What the Predictions Favor in a Nanobody Against a Bacterial Cytidine Deaminase

What does the chosen site on this target look like? Its most distinctive feature is an arginine on a helix near the start of the chain, with a glutamate just before it and another one helical turn further on. Positive and negative charge therefore sit side by side, and a binder has to answer both. Next to this helix runs a strand with an exposed edge, which can pair with a strand of the binder. The target is a cytidine deaminase from the PVC group of bacteria, an enzyme family that converts cytidine to uridine. The binder is a nanobody, a single antibody domain that reaches its target mainly through three variable loops, the CDRs.

How are the effects known? Each one reported here rests on how a structure prediction model scores the interface; structures and outcomes alike are computed, not measured, and whether any design really binds is unknown.

Target, cytidine deaminase: MSLERWIELAWEVREHAYAPYSQFRVGAVLVGSQGQCFQGCNVENLSFGLTNCAERVALGSAVAAGVREICQVVVVADTEIPISPCGACRQVLAEFGNPEVWLVNRHRSEVFRLEDLLPRAREGILDRRGD
Starting nanobody: QVQLQESGGGLVQPGGSLRLSCAASGSTSGISSMGWYRQDPGKGRELVALILKSGFEAYAGSVKGRFTISRDNAKNTVYLEMSSLKPEDTAVYYCNAEVRRGRDDYEDFWGQGTQVTVSS

In silico complex, binder last:
């Protein structure tokens, strides 16, 4: 485990965030099952619903590199309380495993498993068990 | 080689407190972090708390506000102060030390574990 390195990479990529409207910059690192690291930062749009969160940008890079299993997620922001992924990011990440999710600010981190942040995320209208 | 000696586990009532200690010995100069993991039977180890060489602390959300990690560098020892203990905190607690050998080269060392039981 290399939490120190993952945090370093997440802060590094955060400096590239495109957030001219909110000034809220987020960095993320996703780690695959073989230790591969993928960085992402938010790409804000004036129509905020079109914003790409740091986690989803990093996930796009992981999938493009052929990585389908995510074991670790690190999210950094310069906030008083470590922030967590938004609901959309939690749902999207759930397609790729049940990673540990590290919520990081300048002073501390909190860690959760993804299923604790969004339980039963893969149970939906396509789940016909008992039907 | 790093050797870890845990102590301080035991039986406590709900709402009680315990202090775990982990003393590191051997080749300790490369230690980049020390911390505590816990494991229920039939489950994997999960992080409880860790402290980086820089002093940066990380906690599992389930223990935030109840547990505090600290380090005594003179003794190469980390402590876990556990308060407001709940039955859900019952587990074997393992000390971990991570040694950084290069920018992307890390090695983990583990203690033998200490049992914490929270029961009325």
């Amino acid at each position: 485990m290399s939490l120190e390195r993952w945090i370093e990479l997440a802060w590094e990529v955060r400096e590239h965030a495109y957030a001219p409207y909110s000034q809220f910059r987020v960095g993320a690192v996703l780690v695959g099952s073989q230790g591969q690291c993928f960085q992402g930062c938010n790409v804000e749009n004036l129509s905020f619903g079109l914003t790409n969160c740091a986690e989803r940008v990093a996930l796009g890079s992981a999938v493009a590199a052929g990585v389908r299993e995510i074991c670790q997620v690190v999210v950094v922001a310069d906030t008083e309380i470590p922030i967590s992924p938004c609901g959309a990011c939690r749902q999207v990440l759930a397609e790729f495993g049940n990673p540990e999710v590290w919520l990081v600010n300048r002073h501390r981190s909190e860690v959760f498993r993804l299923e604790d942040l969004l339980p039963r995320a893969r149970e939906g209208i396509l789940d016909r068990r008992g039907d | 080689q790093v050797q870890l000696q845990e102590s301080g586990g035991g039986l406590v009532q709900p709402g009680g407190s315990l202090r775990l200690s982990c003393a590191a010995s051997g080749s300790t100069s490369g230690i980049s972090s020390m911390g505590w993991y816990r494991q229920d039977p039939g489950k994997g180890r999960e992080l409880v708390a860790l402290i980086l060489k820089s002093g940066f602390e990380a906690y599992a959300g389930s223990v935030k506000g109840r547990f505090t990690i600290s380090r005594d560098n003179a003794k190469n020892t980390v402590y876990l102060e556990m308060s407001s203990l709940k039955p859900e905190d019952t587990a074997v607690y393992y000390c971990n030390a991570e040694v950084r050998r290069g920018r992307d080269d890390y090695e983990d060392f583990w203690g033998q574990g200490t049992q914490v039981t929270v029961s009325s």

How does the starting design sit on the site? Numbering simply counts along each chain as shown. In the model, the backbone of the binder's CDR2 and the framework just after it pairs with the target strand at Ser109 and Val111. Phe56 of the binder packs against Ile7, Val104, His107, Arg108 and Ser109 of the target. In CDR3, binder Arg100 forms salt bridges with target Glu4 and Glu8, and binder Asp104 forms one with target Arg5. Binder Lys64, in the framework, pairs with target Glu110. This design is the first baseline; a mutation is carried forward only if it ranks better than the baseline of the moment.

1. What happens when Arg103, in the binder's CDR3, becomes a tyrosine: Arg103 to Tyr? Predicted affinity stays about the same, so the baseline keeps its arginine. Arg103 lies against target Arg5, an arrangement that places two positive charges close together. Tyr103 still packs there and adds a hydrogen bond to Arg5, while binder Phe56 gains a contact with target Arg106. Removing a like charge looks helpful on paper, yet the prediction hardly moves. Perhaps the long arginine side chain already lies against its neighbor well enough that the clash of charge costs little.

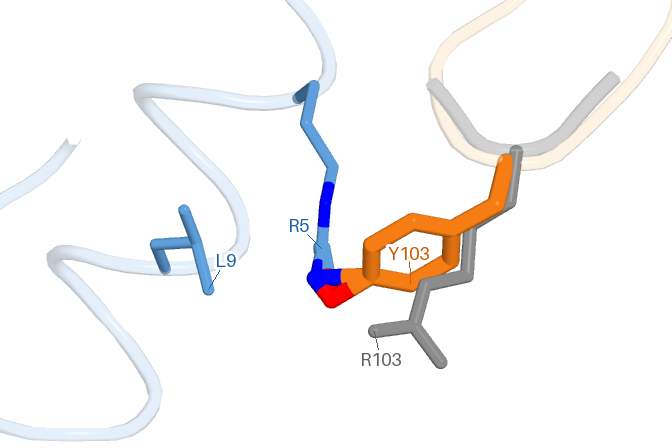
Arg103 to Tyr in close-up, with the old side chain gray, the new one orange, and target residues Arg5 and Leu9 blue. The close-ups each come from a single predicted structure, whose polar contacts are dashed; the description keeps to bonds found in a majority of the models.

2. Does one added hydroxyl group matter at position 58, in CDR2: Ala58 to Ser? The variant is predicted to bind far more tightly, and it becomes the new baseline. Ala58 packs on target Ser109, but its methyl side chain cannot hydrogen-bond. Ser58 keeps that packing and adds a hydrogen bond to Ser109. Elsewhere, binder Tyr106 gains a hydrogen bond to target Glu4. The likely reason is that serine is nearly as small as alanine but polar, which suits a polar neighbor, though the new Tyr106 contact may also contribute.

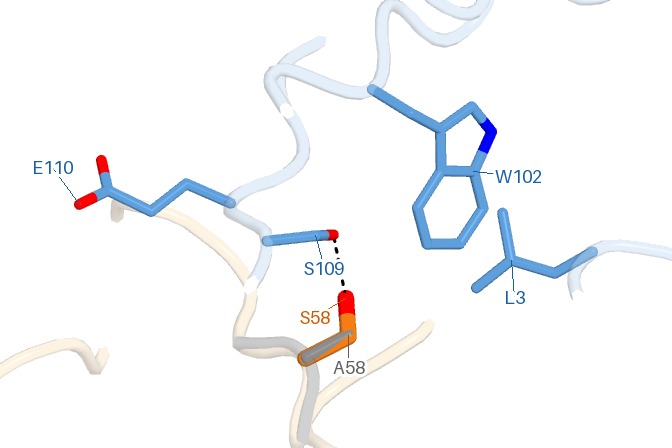
Ala58 to Ser in close-up, with target residues Leu3, Trp102, Ser109 and Glu110.

3. Could an aromatic ring serve better at position 52, also in CDR2: Leu52 to Phe? It ranks worse than the baseline, and leucine stays. Leu52 packs on target Glu4; Phe52 touches both Glu4 and Leu3, so the new residue itself gains contact. The losses lie around it: binder Leu50 no longer packs on Leu3, binder Phe56 leaves Ile7, and Tyr106 gives up its hydrogen bond to Glu4, with only a Phe56 contact to Arg106 gained. The ring's bulk probably disturbs its neighbors more than its own packing repays.

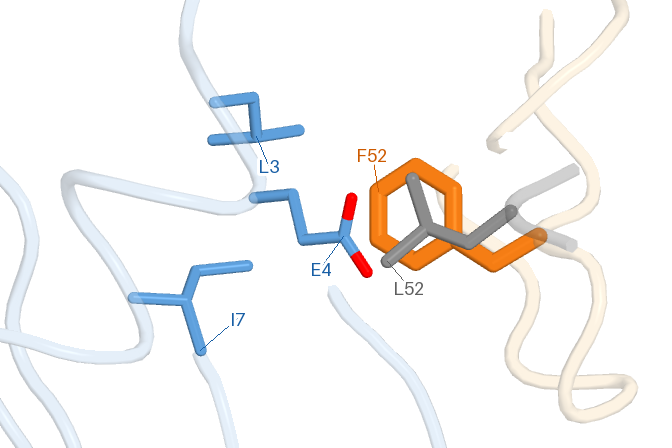
Leu52 to Phe in close-up, with target residues Leu3, Glu4 and Ile7.

4. What if the acid at position 105, in CDR3, is made one carbon longer: Asp105 to Glu? The prediction is essentially unchanged, and the baseline keeps aspartate. Neither Asp105 nor Glu105 makes a steady contact with the target. Since the charge is the same and the side chain does not touch the site, a neutral result is what one would expect.

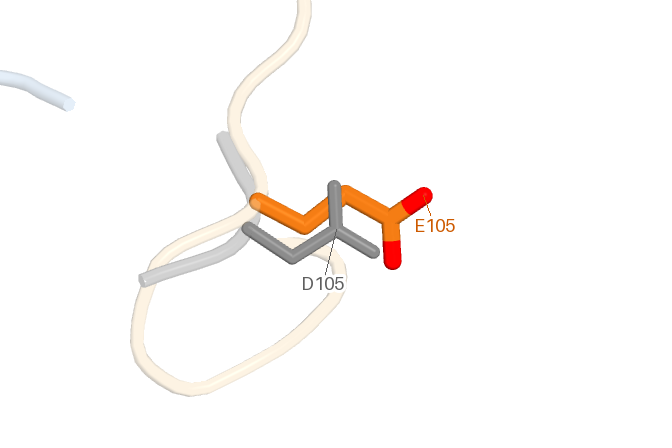
Asp105 to Glu in close-up, where no target residue is close enough to be drawn.

5. Can a greasy side chain replace the positive charge at position 100, in CDR3: Arg100 to Leu? Predicted affinity decreases, and arginine remains in the baseline. Arg100 makes salt bridges with target Glu4 and Glu8, though it also sits near the like charge of Arg5. Leu100 makes no steady contact with the target at all. The damage spreads to other binder residues: Asp104 loses its salt bridge with Arg5, and Tyr106 loses both its packing on Arg5 and its hydrogen bond to Glu4, gaining only a contact with Met1. Leucine carries no charge, so it leaves the two glutamates without their partner, which plausibly explains the drop.

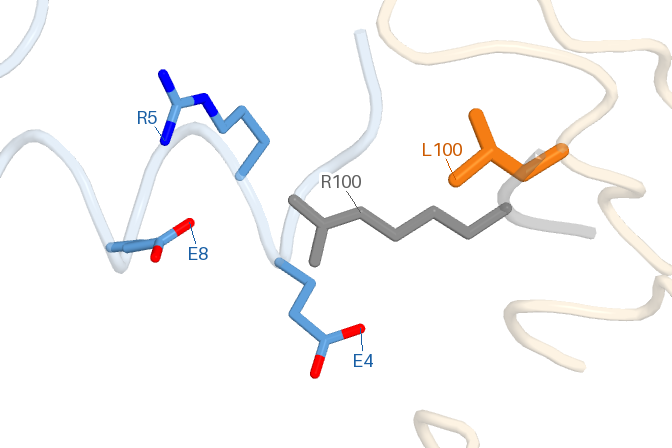
Arg100 to Leu in close-up, with target residues Glu4, Arg5 and Glu8.

6. How does the interface take a proline at position 104, in CDR3: Asp104 to Pro? It ranks far worse, and the baseline is unchanged. Asp104 forms a salt bridge with target Arg5. For Pro104 the model settles on no trustworthy placement of the binder, so its contacts cannot be read. Proline has no charge to offer Arg5, which probably accounts for part of the fall; its rigidity may matter too, but this trial cannot separate the two.

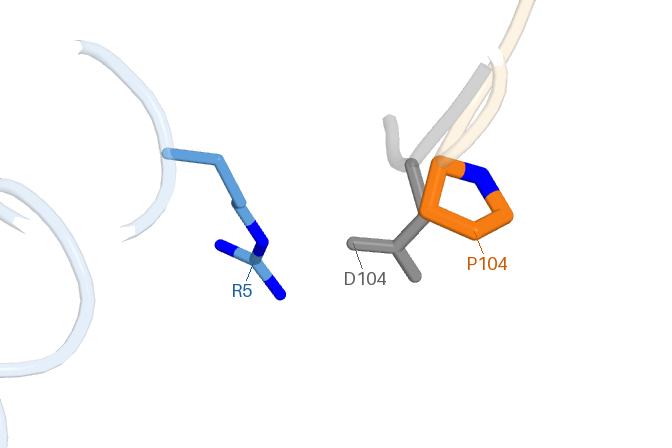
Asp104 to Pro in close-up, with the variant laid onto the earlier design's pose and target residue Arg5 shown.

7. If the charge goes but a large aromatic surface takes its place, what then: Asp104 to Trp? This variant is also predicted to bind much more weakly, and aspartate stays. In place of the salt bridge with target Arg5, Trp104 packs on Arg5, Leu9 and Cys37. Binder Tyr106, meanwhile, no longer packs on Arg5. So the newcomer touches more of the target and still does badly. Together with the proline result, this suggests that a negative charge facing Arg5 is worth more here than added packing surface.

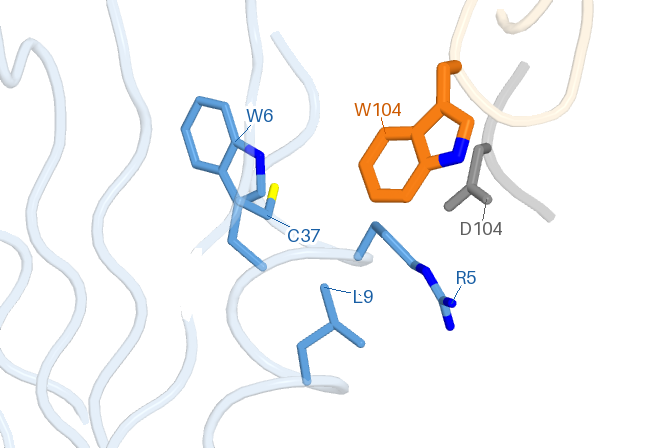
Asp104 to Trp in close-up, with target residues Arg5, Trp6, Leu9 and Cys37.

8. Position 52 comes up again, this time with a flexible, unbranched side chain: what does Leu52 to Met do? Predicted affinity increases by a large margin, and methionine enters the baseline. Met52 packs on target Leu3 and Glu4, the same pair that phenylalanine reaches. Yet other contacts disappear: binder Leu50 now only grazes Leu3, binder Glu98 leaves Met1, and Tyr106 loses its hydrogen bond to Glu4. The contact list therefore does not explain so large a gain. One modest inference is that methionine reaches Leu3 without the bulk of a ring.

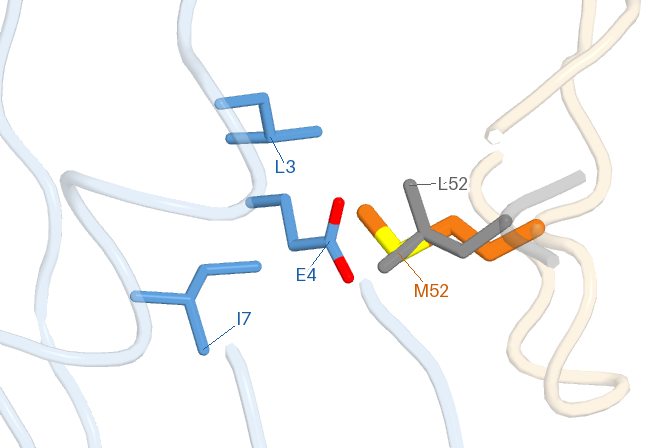
Leu52 to Met in close-up, with target residues Leu3, Glu4 and Ile7.

9. What follows from reversing the charge at position 57, in CDR2: Glu57 to Arg? The variant ranks worse, and glutamate is kept. Residue 57 pairs through its backbone with the backbone of target Ser109, and that pairing survives the mutation intact. Neither side chain is seen to touch the target. The contacts thus give no reason for the decline; the reversed charge may matter at longer range, but nothing here shows it.

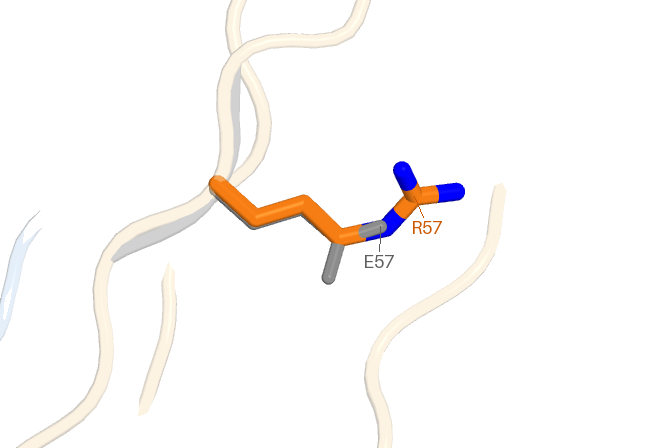
Glu57 to Arg in close-up, where no target residue is close enough to be drawn.

10. Is a slightly smaller side chain acceptable at position 50, at the start of CDR2: Leu50 to Val? Predicted affinity falls, so leucine stays in the baseline. Both Leu50 and Val50 make only a marginal contact with target Leu3, and no other contact changes. With so little difference to see, the cause remains uncertain, though valine's smaller size may leave the space less well filled.

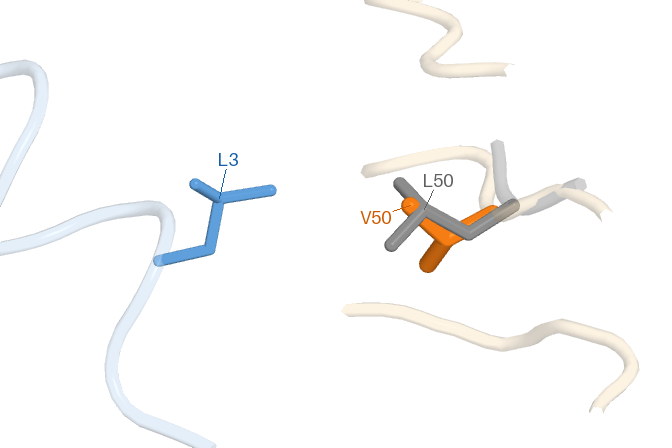
Leu50 to Val in close-up, with target residue Leu3.

11. Would a longer, negatively charged side chain improve on the serine at position 58: Ser58 to Glu? It is predicted to bind far more weakly, and serine holds its place. Ser58 packs on target Ser109 and hydrogen-bonds to it. With Glu58 the model finds no dependable pose, so there are no new contacts to interpret. Glutamate is much larger than serine, and crowding next to the target strand is a reasonable suspicion, as is its charge.

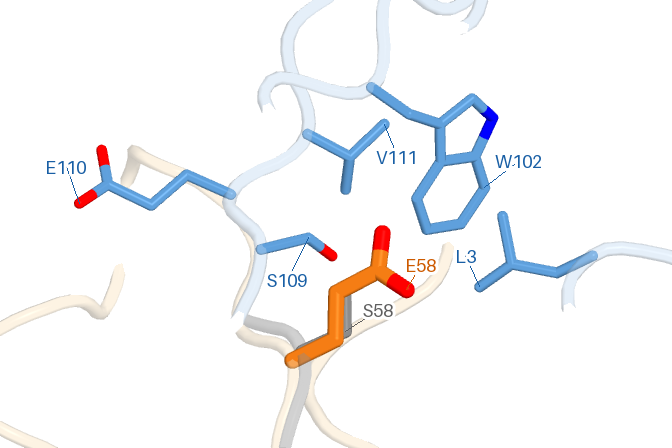
Ser58 to Glu in close-up, with the variant laid onto the earlier design's pose and target residues Leu3, Trp102, Ser109, Glu110 and Val111 shown.

12. If valine is on the small side for position 50, does a larger residue do better: Leu50 to Phe? No: this one ranks far worse, and leucine is retained. Phe50 packs firmly on target Leu3 and Trp102, where Leu50 hardly touches Leu3. Binder Phe56 also gains Arg106, and Glu57 gains a backbone pairing with His107. Against that, binder Met52 loses Leu3 and Ser58 loses its packing on Ser109. The aromatic ring is probably too bulky here, winning contacts of its own at the expense of its neighbors.

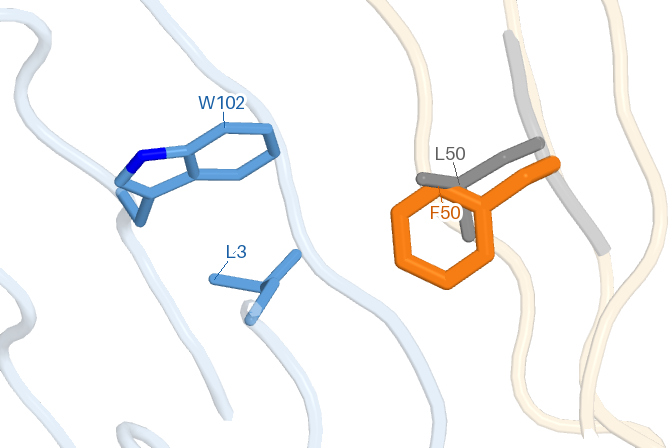
Leu50 to Phe in close-up, with target residues Leu3 and Trp102.

13. Does a positive charge fare differently from a negative one at position 58: Ser58 to Lys? Predicted affinity again drops sharply, and the baseline keeps serine. The packing and hydrogen bond that Ser58 makes with target Ser109 have no readable replacement, because the model cannot place this variant reliably either. Glutamate and lysine carry opposite charges but are both long, so size looks like the likelier shared problem.

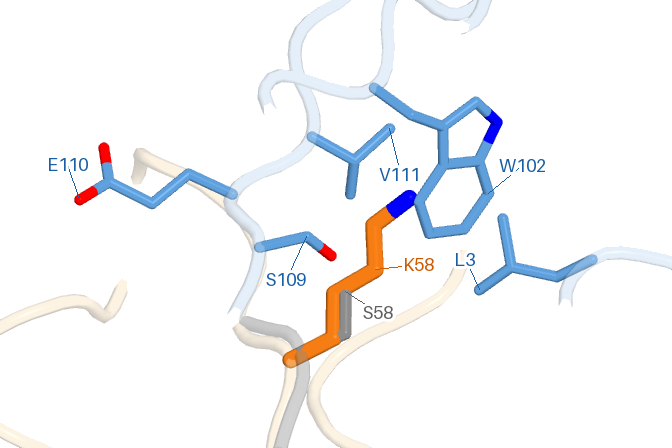
Ser58 to Lys in close-up, with the variant laid onto the earlier design's pose and target residues Leu3, Trp102, Ser109, Glu110 and Val111 shown.

14. How much does the aromatic ring at position 59, in CDR2, contribute: Tyr59 to Gln? The two rank about level, and tyrosine stays. Residue 59 pairs through its backbone with target Ser109 and Val111, and Gln59 keeps both pairings. Because the contact runs through the backbone, the identity of the side chain seems to matter little.

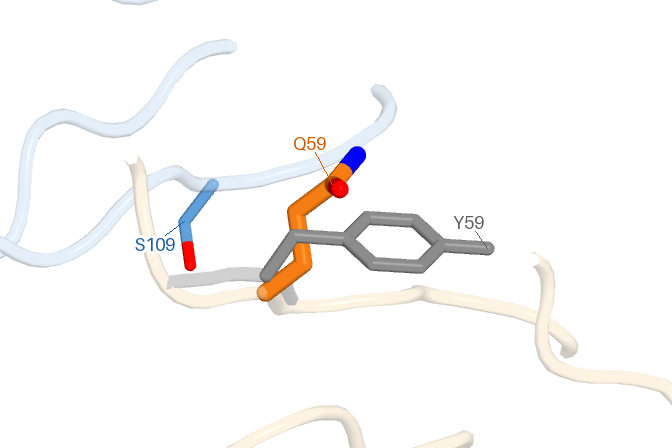
Tyr59 to Gln in close-up, with target residue Ser109.

15. Can a ring that is also polar take over at position 56, the broadest contact in CDR2: Phe56 to His? The variant ranks better than the baseline and replaces it. Phe56 packs on target Ile7, Val104, His107, Arg108 and Ser109. His56 keeps Ile7, His107 and Arg108, gives up Val104, and hydrogen-bonds to both the side chain and the backbone of Ser109. Elsewhere, binder Glu57 gains a backbone pairing with His107, and Tyr106 regains its hydrogen bond to Glu4. Histidine is aromatic yet polar, so it can plausibly pack and hydrogen-bond at once, though the gains elsewhere may share the credit.

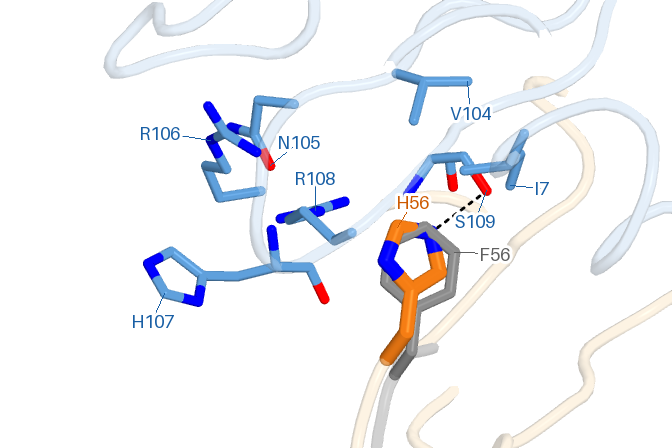
Phe56 to His in close-up, with target residues Ile7, Val104, Asn105, Arg106, His107, Arg108 and Ser109.

Which design ends up best overall? It is the one from this last trial, carrying Ala58 to Ser, Leu52 to Met and Phe56 to His, and it is predicted to bind far more tightly than the starting design.

Final nanobody: QVQLQESGGGLVQPGGSLRLSCAASGSTSGISSMGWYRQDPGKGRELVALIMKSGHESYAGSVKGRFTISRDNAKNTVYLEMSSLKPEDTAVYYCNAEVRRGRDDYEDFWGQGTQVTVSS

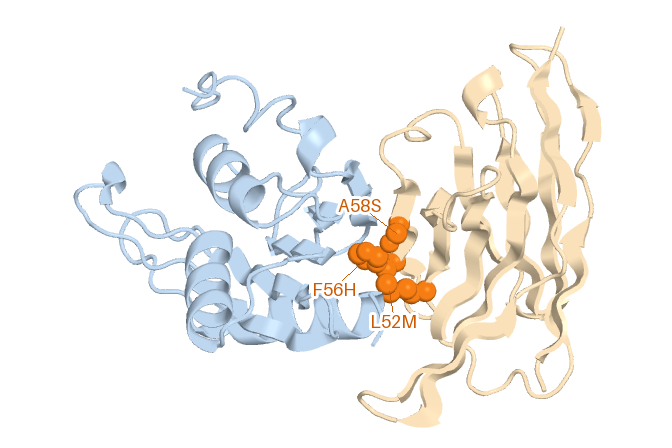
The whole final complex, with the target pale blue, the binder pale orange, and the side chains that differ from the start, at positions 52, 56 and 58, as orange spheres.

What, then, does this target want from a binder? Along the strand, the predictions favor a CDR2 whose backbone pairs with Ser109 and Val111. Position 59 tolerates a side chain swap, but position 57 does not take arginine well, for reasons the contacts leave open. Position 58 wants something small and polar beside Ser109; long charged residues of either sign are best avoided. Position 56 favors an aromatic side chain that can also hydrogen-bond.

Against the helix, position 52 favors methionine over leucine, and leucine over phenylalanine. Position 50 favors leucine over both valine and phenylalanine, so extra contact there is no guide to success. In CDR3, the site asks for complementary charge: a positive residue at 100 for Glu4 and Glu8, and a negative one at 104 for Arg5. Positions 103 and 105 look more forgiving, at least to the single mutation tried at each. Leu47 on Trp102, Lys64 with Glu110, and Tyr106 near Ser2, Glu4 and Arg5 also belong to the final modelled interface, but no trial changes them, so their worth remains untested even in prediction.